The target was an HPr domain-containing protein from Spirochaetota.

Target sequence: MVKGTARVTNTKGIHARPSAEIALFAKSVKSTIVLNYDGKTSNPINVLQTIVLEMFEGSEIEIVVTGEDEVEVLEKMKMLISKKYDFA

Starting nanobody, numbered sequentially along the chain: QVQLQESGGGLVQSGGSLRLSCAASRNNFKLRYMGWYRQAPGNQRELVASITLRRRTNYVDSVKGRFTISRDIAENTVYLQMNSLNPEDTAVYYCKGHHYFLFDPEEYWGKGTQVTVSS

The two are predicted to dock like this:
């Protein structure tokens, strides 16, 4: 099990489009992923569960990964949470 | 369409305080995210503070302990209490709100209010 944090930088937060991209990645890995924010949790495979976490711009998200590929998955999840999806 | 209207900007001495207000035009349409952004000349607009419908708050590090965001959900209004102001806080302050759950959520912006902090 590994833990890390990432800050949301996307101006519109982790809304439905980013959540779907994250879910595609989460479905592709062997590790179990848990996102924690403000006392709520999400399995990122579940797009709706991720959306209702309300990860708006500036949110700092705890990522917990457990599995044989946990180190690589943690680093990718940090990048996906901090990615800019919306440009204006 | 939702309209956002800011008030409370002005000129203040260093160390002073200001309180910004931003009201949304439709009380029966609650924005799930409301936030304050600022833009100084020559800079990009940056997040200052934000608050959700559940009253979760986030702050940029440079304002933590000095600024407090709050909201009146019934009046669909957000406030920014700015204490211990310094000249680096000088900027146009914009209110932003958006609804959530869309693949491309629409953002609503105010016109901005000038905050000038003199030494």
């Amino acid at each position: 099990m590994v833990k890390g944090t990432a800050r949301v930088t996307n101006t519109k937060g982790i809304h439905a489009r980013p959540s779907a991209e994250i879910a595609l990645f989460a479905k592709s890995v062997k590790s179990t992923i848990v996102l924690n924010y403000d006392g709520k949790t999400s399995n990122p495979i579940n797009v709706l569960q991720t959306i209702v976490l309300e990860m708006f711009e500036g949110s700092e998200i705890e990522i917990v990964v457990t599995g044989e590929d946990e180190v690589e998955v943690l680093e990718k999840m940090k990048m996906l949470i901090s990615k800019k999806y919306d440009f204006a | 369409q939702v309209q956002l209207q800011e008030s409370g900007g002005g000129l203040v001495q260093s160390g002073g305080s200001l309180r910004l207000s931003c009201a949304a035009s439709r009380n029966n349409f609650k924005l799930r995210y409301m936030g304050w952004y600022r833009q100084a000349p020559g800079n990009q607009r940056e997040l200052v503070a934000s608050i959700t419908l559940r009253r979760r708050t986030n702050y940029v590090d440079s304002v933590k302990g000095r600024f407090t965001i709050s909201r009146d959900i019934a009046e669909n209004t957000v406030y920014l209490q700015m204490n211990s102001l310094n000249p680096e806080d000088t900027a146009v302050y914009y209110c932003k709100g958006h609804h959530y759950f869309l693949f491309d959520p629409e953002e609503y912006w105010g016109k901005g209010t000038q905050v000038t902090v003199s030494s």

All structures and effects reported here were computational predictions rather than measurements.

The first design made the substitution Tyr100→Trp in the binder's CDR3. The tyrosine had hydrogen-bonded to the backbone of target Ile14 and packed against Ile14, His15, Ile51, Glu54 and Phe56. The variant was predicted to bind about as well as the starting nanobody, which remained the incumbent. Tryptophan kept only the packing on Ile14, His15 and Phe56, its broader ring perhaps compensating for the lost contacts.

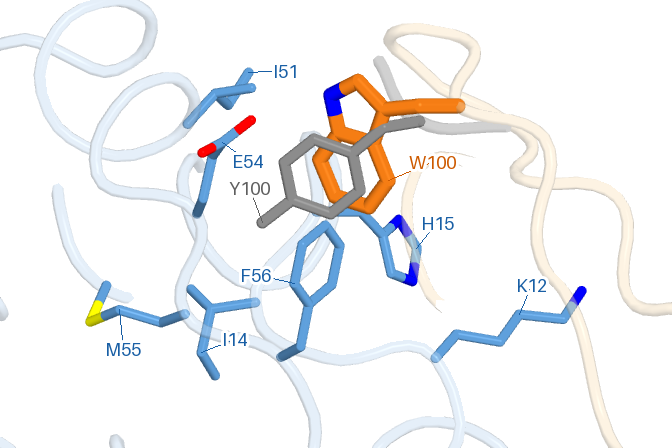
Tyr100→Trp near target Ile14, His15 and Phe56, with the old side chain gray, the new one orange and target residues blue. Each close-up shows one of several predicted models, with close polar atoms joined by dashes; the text counts only contacts that most of the models share.

Tyr100→Leu + Leu102→Lys replaced the same tyrosine and a CDR3 leucine whose backbone bonded to target His15. Given this pair, the model expected improved binding, and the design became the incumbent. Leu100 lay against target Gly13, His15, Glu54 and Phe56, Lys102 only grazed His15 and Ala16, and binder Arg54 gained packing on target Lys40. With two hydrogen bonds gone, the contacts did not readily explain the gain.

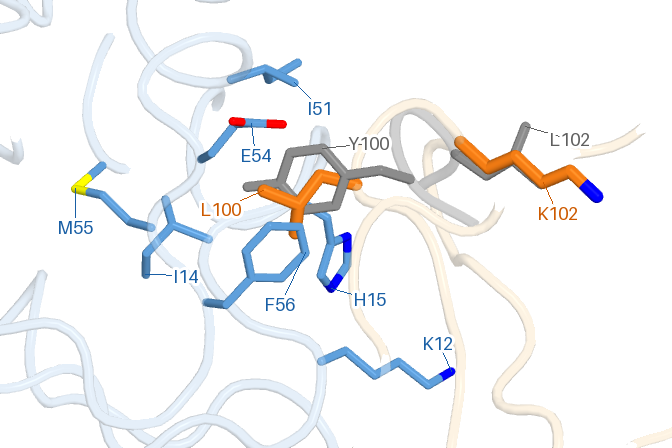
Tyr100→Leu + Leu102→Lys, with target Ile14, His15, Ile51 and Phe56.

Leu100→Ile + Phe101→Gln + Pro105→Asp altered that new leucine, a phenylalanine resting on target Ile51, and a proline that packed on target Lys12 and His15 while bonding to Lys12 through its backbone. The variant was predicted to associate far less readily than the incumbent. No reliable pose emerged; making two nonpolar contact residues polar may have been costly.

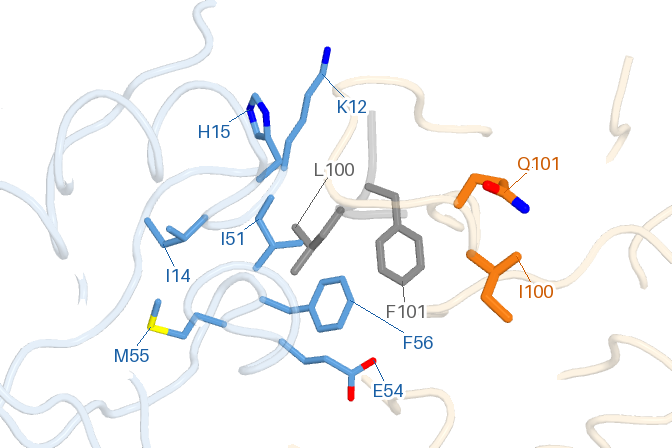
Leu100→Ile and Phe101→Gln near target His15, Ile51 and Phe56, laid onto the earlier pose.

His98→Ile + Leu100→Tyr exchanged a CDR3 histidine lying against target Lys12 and Phe56 and restored the original tyrosine. In predicted binding, this design matched the incumbent and was not adopted. Ile98 kept both contacts, suggesting that the histidine's polarity was dispensable. Tyr100 packed only on target His15 and Phe56, and binder Phe101 and Phe103 lost contacts.

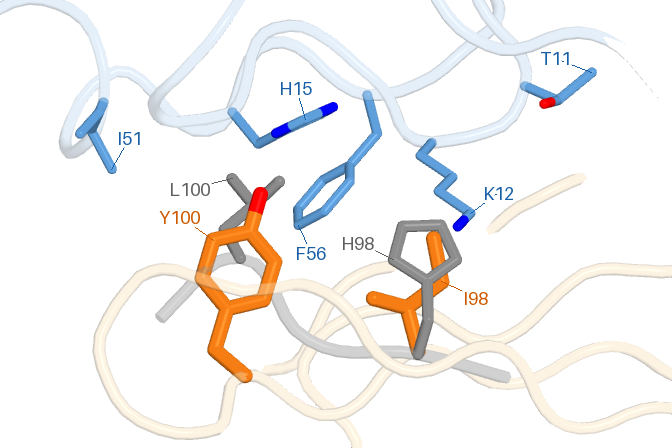
His98→Ile + Leu100→Tyr near target Lys12, His15 and Phe56, with the old binder laid onto the new pose.

Tyr33→Leu + Pro105→Gln removed a CDR1 ring that rested on target Phe56 and the proline beside target Lys12 and His15. Computed binding worsened sharply, and the pair was discarded. The complex could not be modelled with confidence. Lost aromatic packing or a poor fit of the longer glutamine could have been responsible.

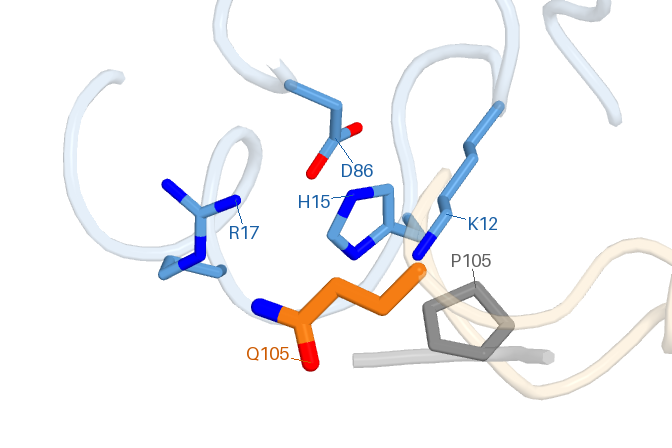
Pro105→Gln near target Lys12 and His15, laid onto the earlier pose.

Arg54→Gly + His98→Ile + Leu100→Tyr revisited the earlier pair and also removed a CDR2 arginine that formed a salt bridge with target Asp38 but lay against the like-charged Lys40. The variant was predicted to bind about as avidly as the incumbent, which stayed. Gly54 made no stable contact, Ile98 again met target Lys12 and Phe56, and Tyr100 only brushed the surface. The arginine's attraction and repulsion may have roughly cancelled.

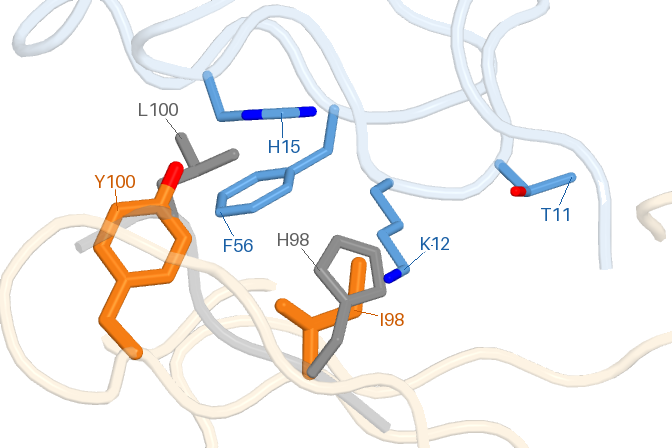
His98→Ile and Leu100→Tyr near target Lys12, His15 and Phe56, with the old binder laid onto the new pose.

Leu100→Ile + Phe101→Leu + Phe103→Val changed the CDR3 residues on target Phe56 and Ile51, along with a phenylalanine that packed on target Ala16 and Arg17 and made a backbone bond to His15. The model expected diminished binding, and the design was dropped. Its pose was uncertain. All three replacements were hydrophobic, so shape or size probably mattered as well as polarity.

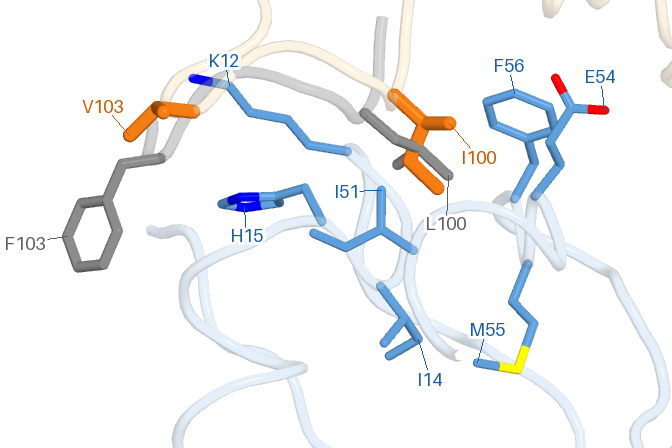
Leu100→Ile and Phe103→Val, with target His15, Ile51 and Phe56.

Asn58→Lys + Asp104→Ser replaced a CDR2 asparagine in light contact with target Tyr37, Glu57 and Gly58, and a CDR3 aspartate that paired with target Lys12 while lying near the like-charged Asp86. Predicted association fell far below that of the incumbent. No dependable pose was found. Losing the salt bridge was a plausible cause, although the new lysine could not be excluded.

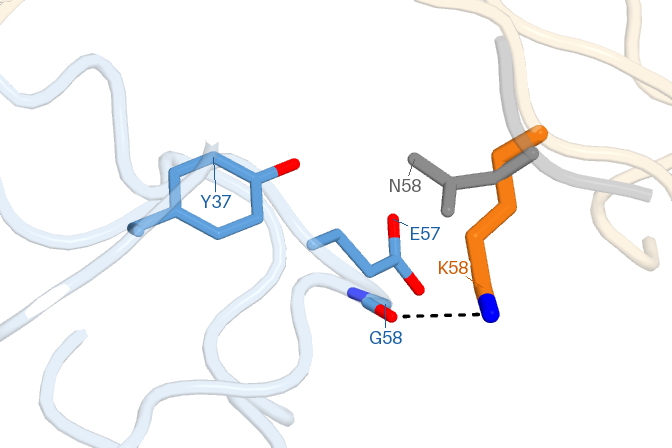
Asn58→Lys near target Tyr37, Glu57 and Gly58.

Leu100→Trp + Phe103→Leu enlarged the residue on target Gly13, His15, Glu54 and Phe56 and shrank the one on Ala16 and Arg17. This design outperformed the incumbent in predicted binding and replaced it. Trp100 added packing on target Ile14 and Ile51 and a hydrogen bond to the Ile51 backbone, whereas Leu103 made only glancing contact. The indole appeared to fill the site well, but its earlier neutral result suggested a dependence on neighbouring residues.

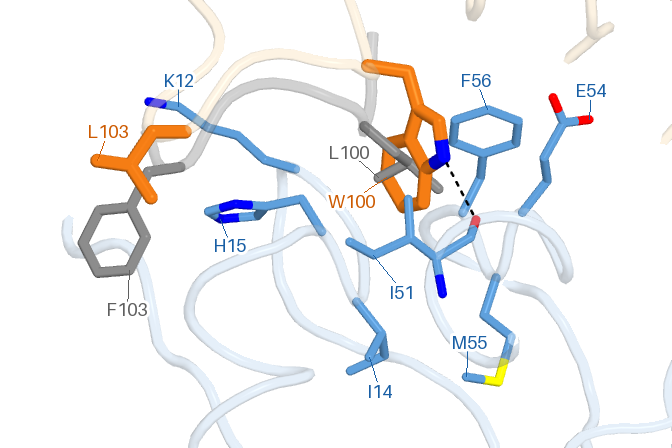
Leu100→Trp + Phe103→Leu, with target Ile14, His15, Ile51 and Phe56.

Asn58→His + Pro105→Ala altered an asparagine now bonded to the backbone of target Gly58 and the proline that packed on target His15 and bonded to Lys12. Modelled binding worsened greatly, and the incumbent stood. Without a trustworthy pose, the contacts offered no explanation.

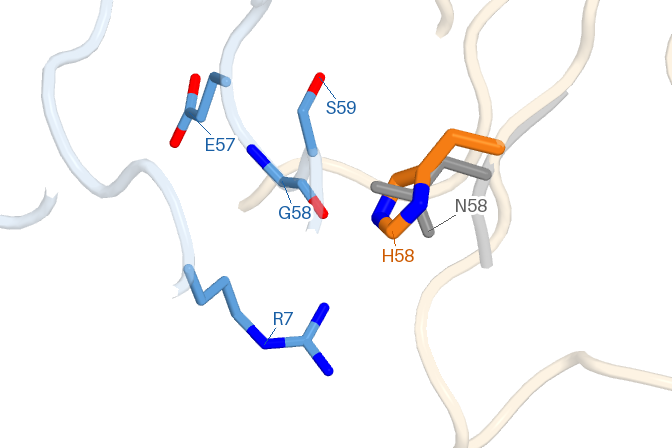
Asn58→His near target Glu57, Gly58 and Ser59.

Arg54→Gly + His98→Val + Pro105→Ala removed the arginine near target Lys40, the histidine on Lys12 and Phe56, and the same proline. The variant was predicted to bind more avidly and became the incumbent. Val98 preserved the histidine's packing, while Ala105 kept the backbone bond and packed on target Lys12 and His15. The Gly54 backbone and binder Thr52 both bonded to target Glu54. Relief of charge repulsion may have helped CDR2 settle, though no substitution was isolated.

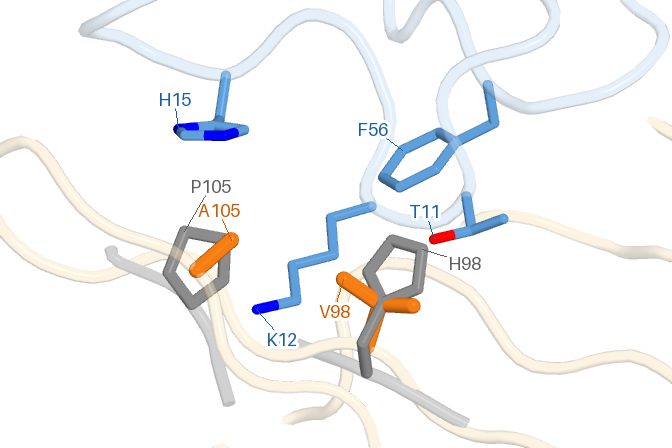
His98→Val and Pro105→Ala near target Lys12, His15 and Phe56.

Leu103→Met changed a residue whose backbone bonded to target His15. The model expected essentially unaltered binding, and leucine was retained. Methionine packed on target Ala16 and Arg17 but lacked the hydrogen bond, apparently an even exchange.

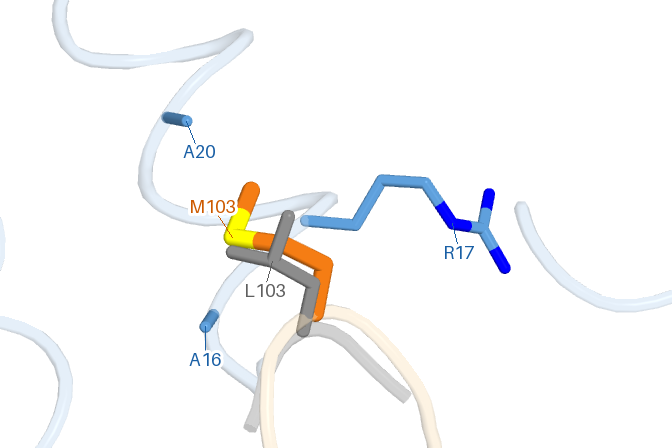
Leu103→Met near target Ala16, Arg17 and Ala20.

Asn58→His was then made alone, replacing an asparagine that by now bonded to target Tyr37. The variant was predicted to associate more readily and became the incumbent. Histidine packed on target Gly58, where the absence of a side chain plausibly left room for a flat ring. Binder Arg32 also gained packing on target Glu54, and binder Arg56 a bond to the Asp38 backbone. Both histidine here and alanine at 105 had now featured in gains despite faring badly together earlier, suggesting that background mattered.

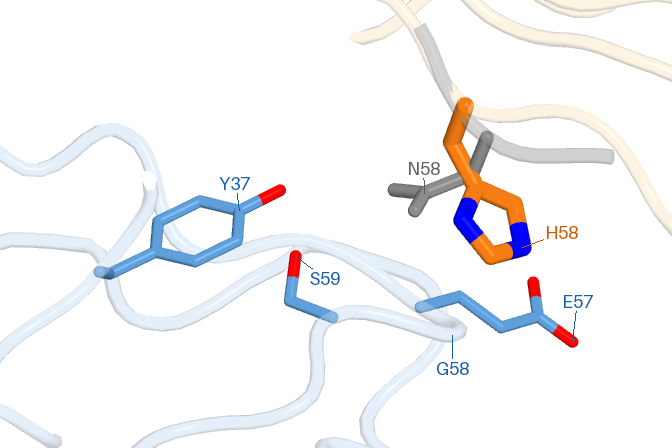
Asn58→His near target Tyr37, Glu57 and Gly58.

Arg32→Met + Trp100→Tyr + Leu103→Phe changed a CDR1 arginine that paired with target Glu54 and packed on Phe56, the tryptophan spanning Gly13 to His15, Ile51 and Phe56, and the leucine bonded by its backbone to target His15 and Arg17. The design fell far short of the incumbent in predicted binding and had no credible pose. Both aromatics had been accommodated in the starting nanobody, which cast suspicion on the lost salt bridge without establishing its role.

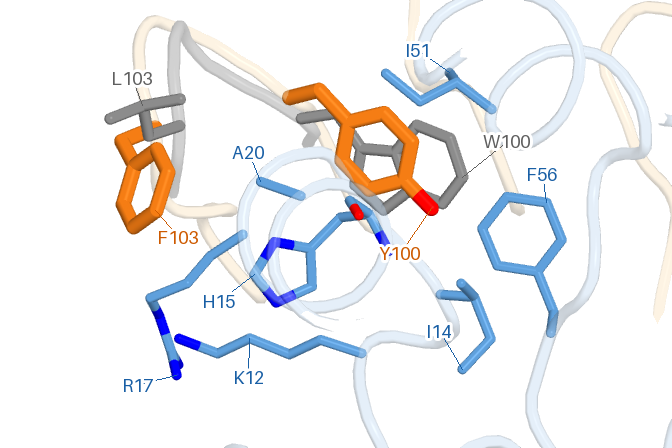
Trp100→Tyr and Leu103→Phe near target His15, Arg17, Ile51 and Phe56.

His58→Leu + Lys96→Thr + Asp104→Asn replaced the ring on target Gly58, a CDR3 lysine engaging target Glu57 and the Thr11 backbone, and the aspartate now paired with target Arg17. Computed binding worsened markedly, and the design was set aside. Its placement was unresolved, possibly because the partners for two salt bridges were removed at once.

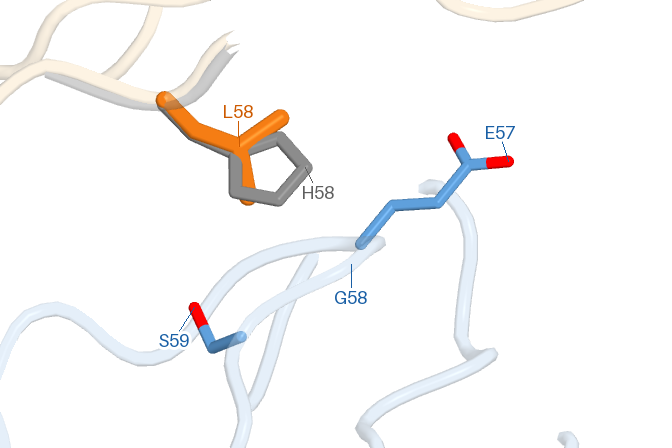
His58→Leu near target Glu57, Gly58 and Ser59, laid onto the earlier pose.

Arg32→Lys + Val98→Tyr altered the arginine on target Glu54 and Phe56 and the valine against Lys12 and Phe56. The variant was predicted to bind far less avidly than the incumbent. No convincing pose resulted. Tyrosine may have been too large for a site that accepted histidine, isoleucine and valine, or lysine may have failed to reproduce arginine's flat packing.

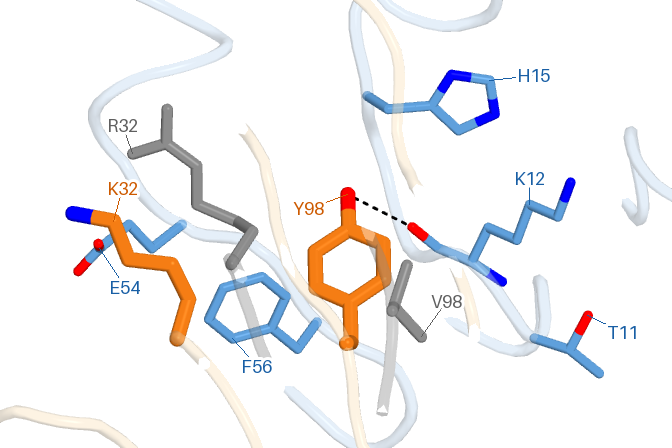
Arg32→Lys + Val98→Tyr near target Lys12, Glu54 and Phe56.

Arg56→Lys + Val98→Ser + Glu107→Asn changed that valine, a CDR3 glutamate touching target Thr11 and Lys12, and a CDR2 arginine that bonded to target Asp38 and Leu53 while lying against the like-charged Lys40. The model expected greatly diminished binding, and the incumbent was kept. The pose was again uncertain; small, polar serine may have covered target Phe56 poorly, but the three effects were inseparable.

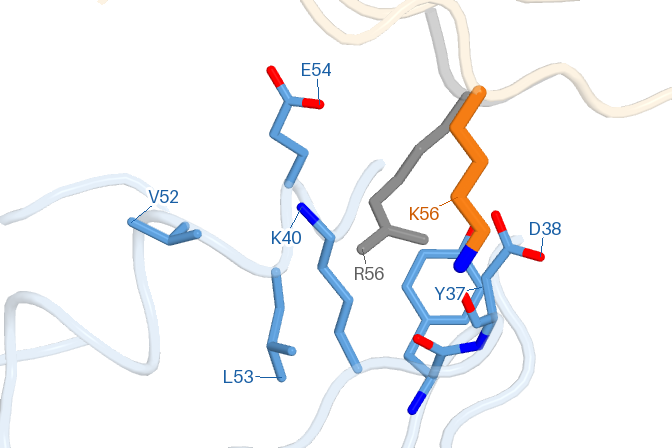
Arg56→Lys near target Asp38, Lys40 and Leu53, laid onto the earlier pose.

Leu103→Trp + Ala105→Asp enlarged the residue on target Arg17 and placed a charge where alanine met Lys12 and His15. The variant was predicted to associate far less readily and was rejected. It could not be positioned reliably, consistent with crowding by tryptophan or a poor fit of aspartate, despite the positive target lysine nearby.

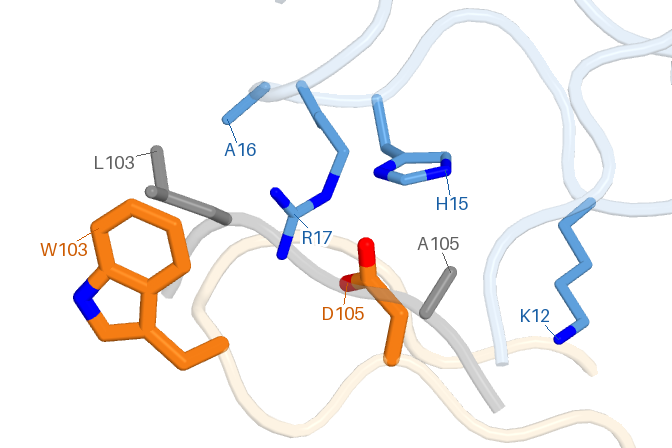
Leu103→Trp + Ala105→Asp near target Lys12, His15 and Arg17, laid onto the earlier pose.

Arg56→Gly + Lys102→Gly removed the arginine between target Asp38 and Lys40 and a lysine that scarcely reached target Ala16. The design surpassed the incumbent in predicted binding and succeeded it. Gly56 and Gly102 only skimmed target Asp38 and Ala16, respectively, while binder Leu103 gained packing on Ala16. Shedding positive charge near target Lys40, or freeing the loops, may have outweighed the arginine's salt bridge and backbone bonds.

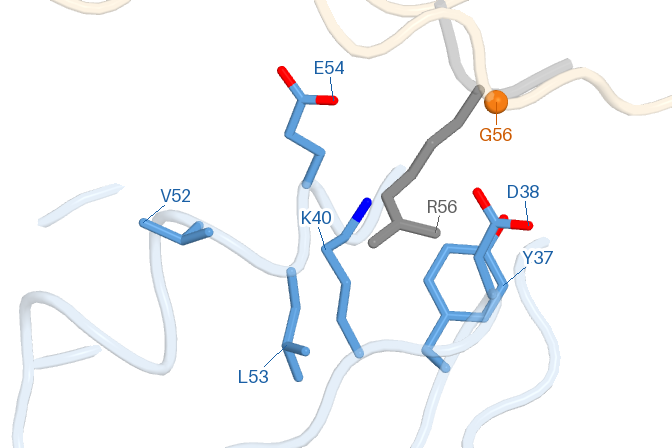
Arg56→Gly near target Asp38, Lys40 and Leu53.

This was the best design overall, with a confidently modelled interface and far better predicted binding than the start. It carried Arg54→Gly + Arg56→Gly + Asn58→His + His98→Val + Tyr100→Trp + Leu102→Gly + Phe103→Leu + Pro105→Ala.

Final sequence: QVQLQESGGGLVQSGGSLRLSCAASRNNFKLRYMGWYRQAPGNQRELVASITLGRGTHYVDSVKGRFTISRDIAENTVYLQMNSLNPEDTAVYYCKGVHWFGLDAEEYWGKGTQVTVSS

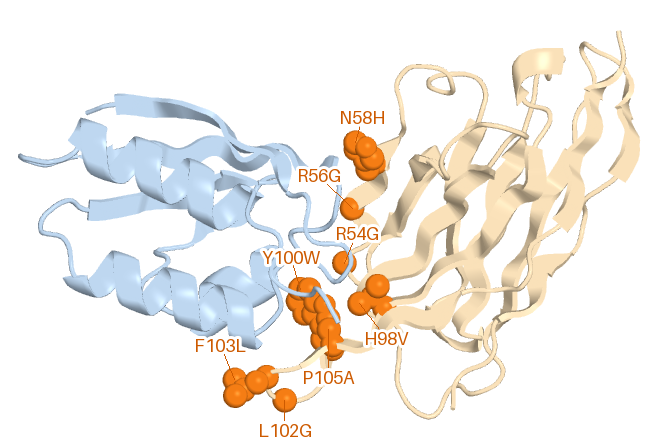
The final complex, with the target pale blue, the binder pale orange and side chains differing from the start as orange spheres.

The predictions favored a binder that covered target Phe56 and the loop from Thr11 to His15. Binder Trp100 supplied a broad aromatic surface there, supported by Tyr33 and a compact hydrophobic residue at 98. Leucine or methionine suited 103, and alanine or proline suited 105, where the backbone bonded to target Lys12. Around this core, binder Arg32, Lys96 and Asp104 paired with target Glu54, Glu57 and Arg17, respectively, while binder Tyr37, Thr52 and Glu107 added hydrogen bonds. In CDR2, the predictions favored histidine at 58 and glycines in place of the arginines near target Lys40.

They disfavored designs that disturbed those three salt bridges, or that carried tyrosine or serine at 98, isoleucine at 100, tryptophan at 103, or aspartate or glutamine at 105. Because these substitutions were tested only in combination, they were warnings rather than established individual causes.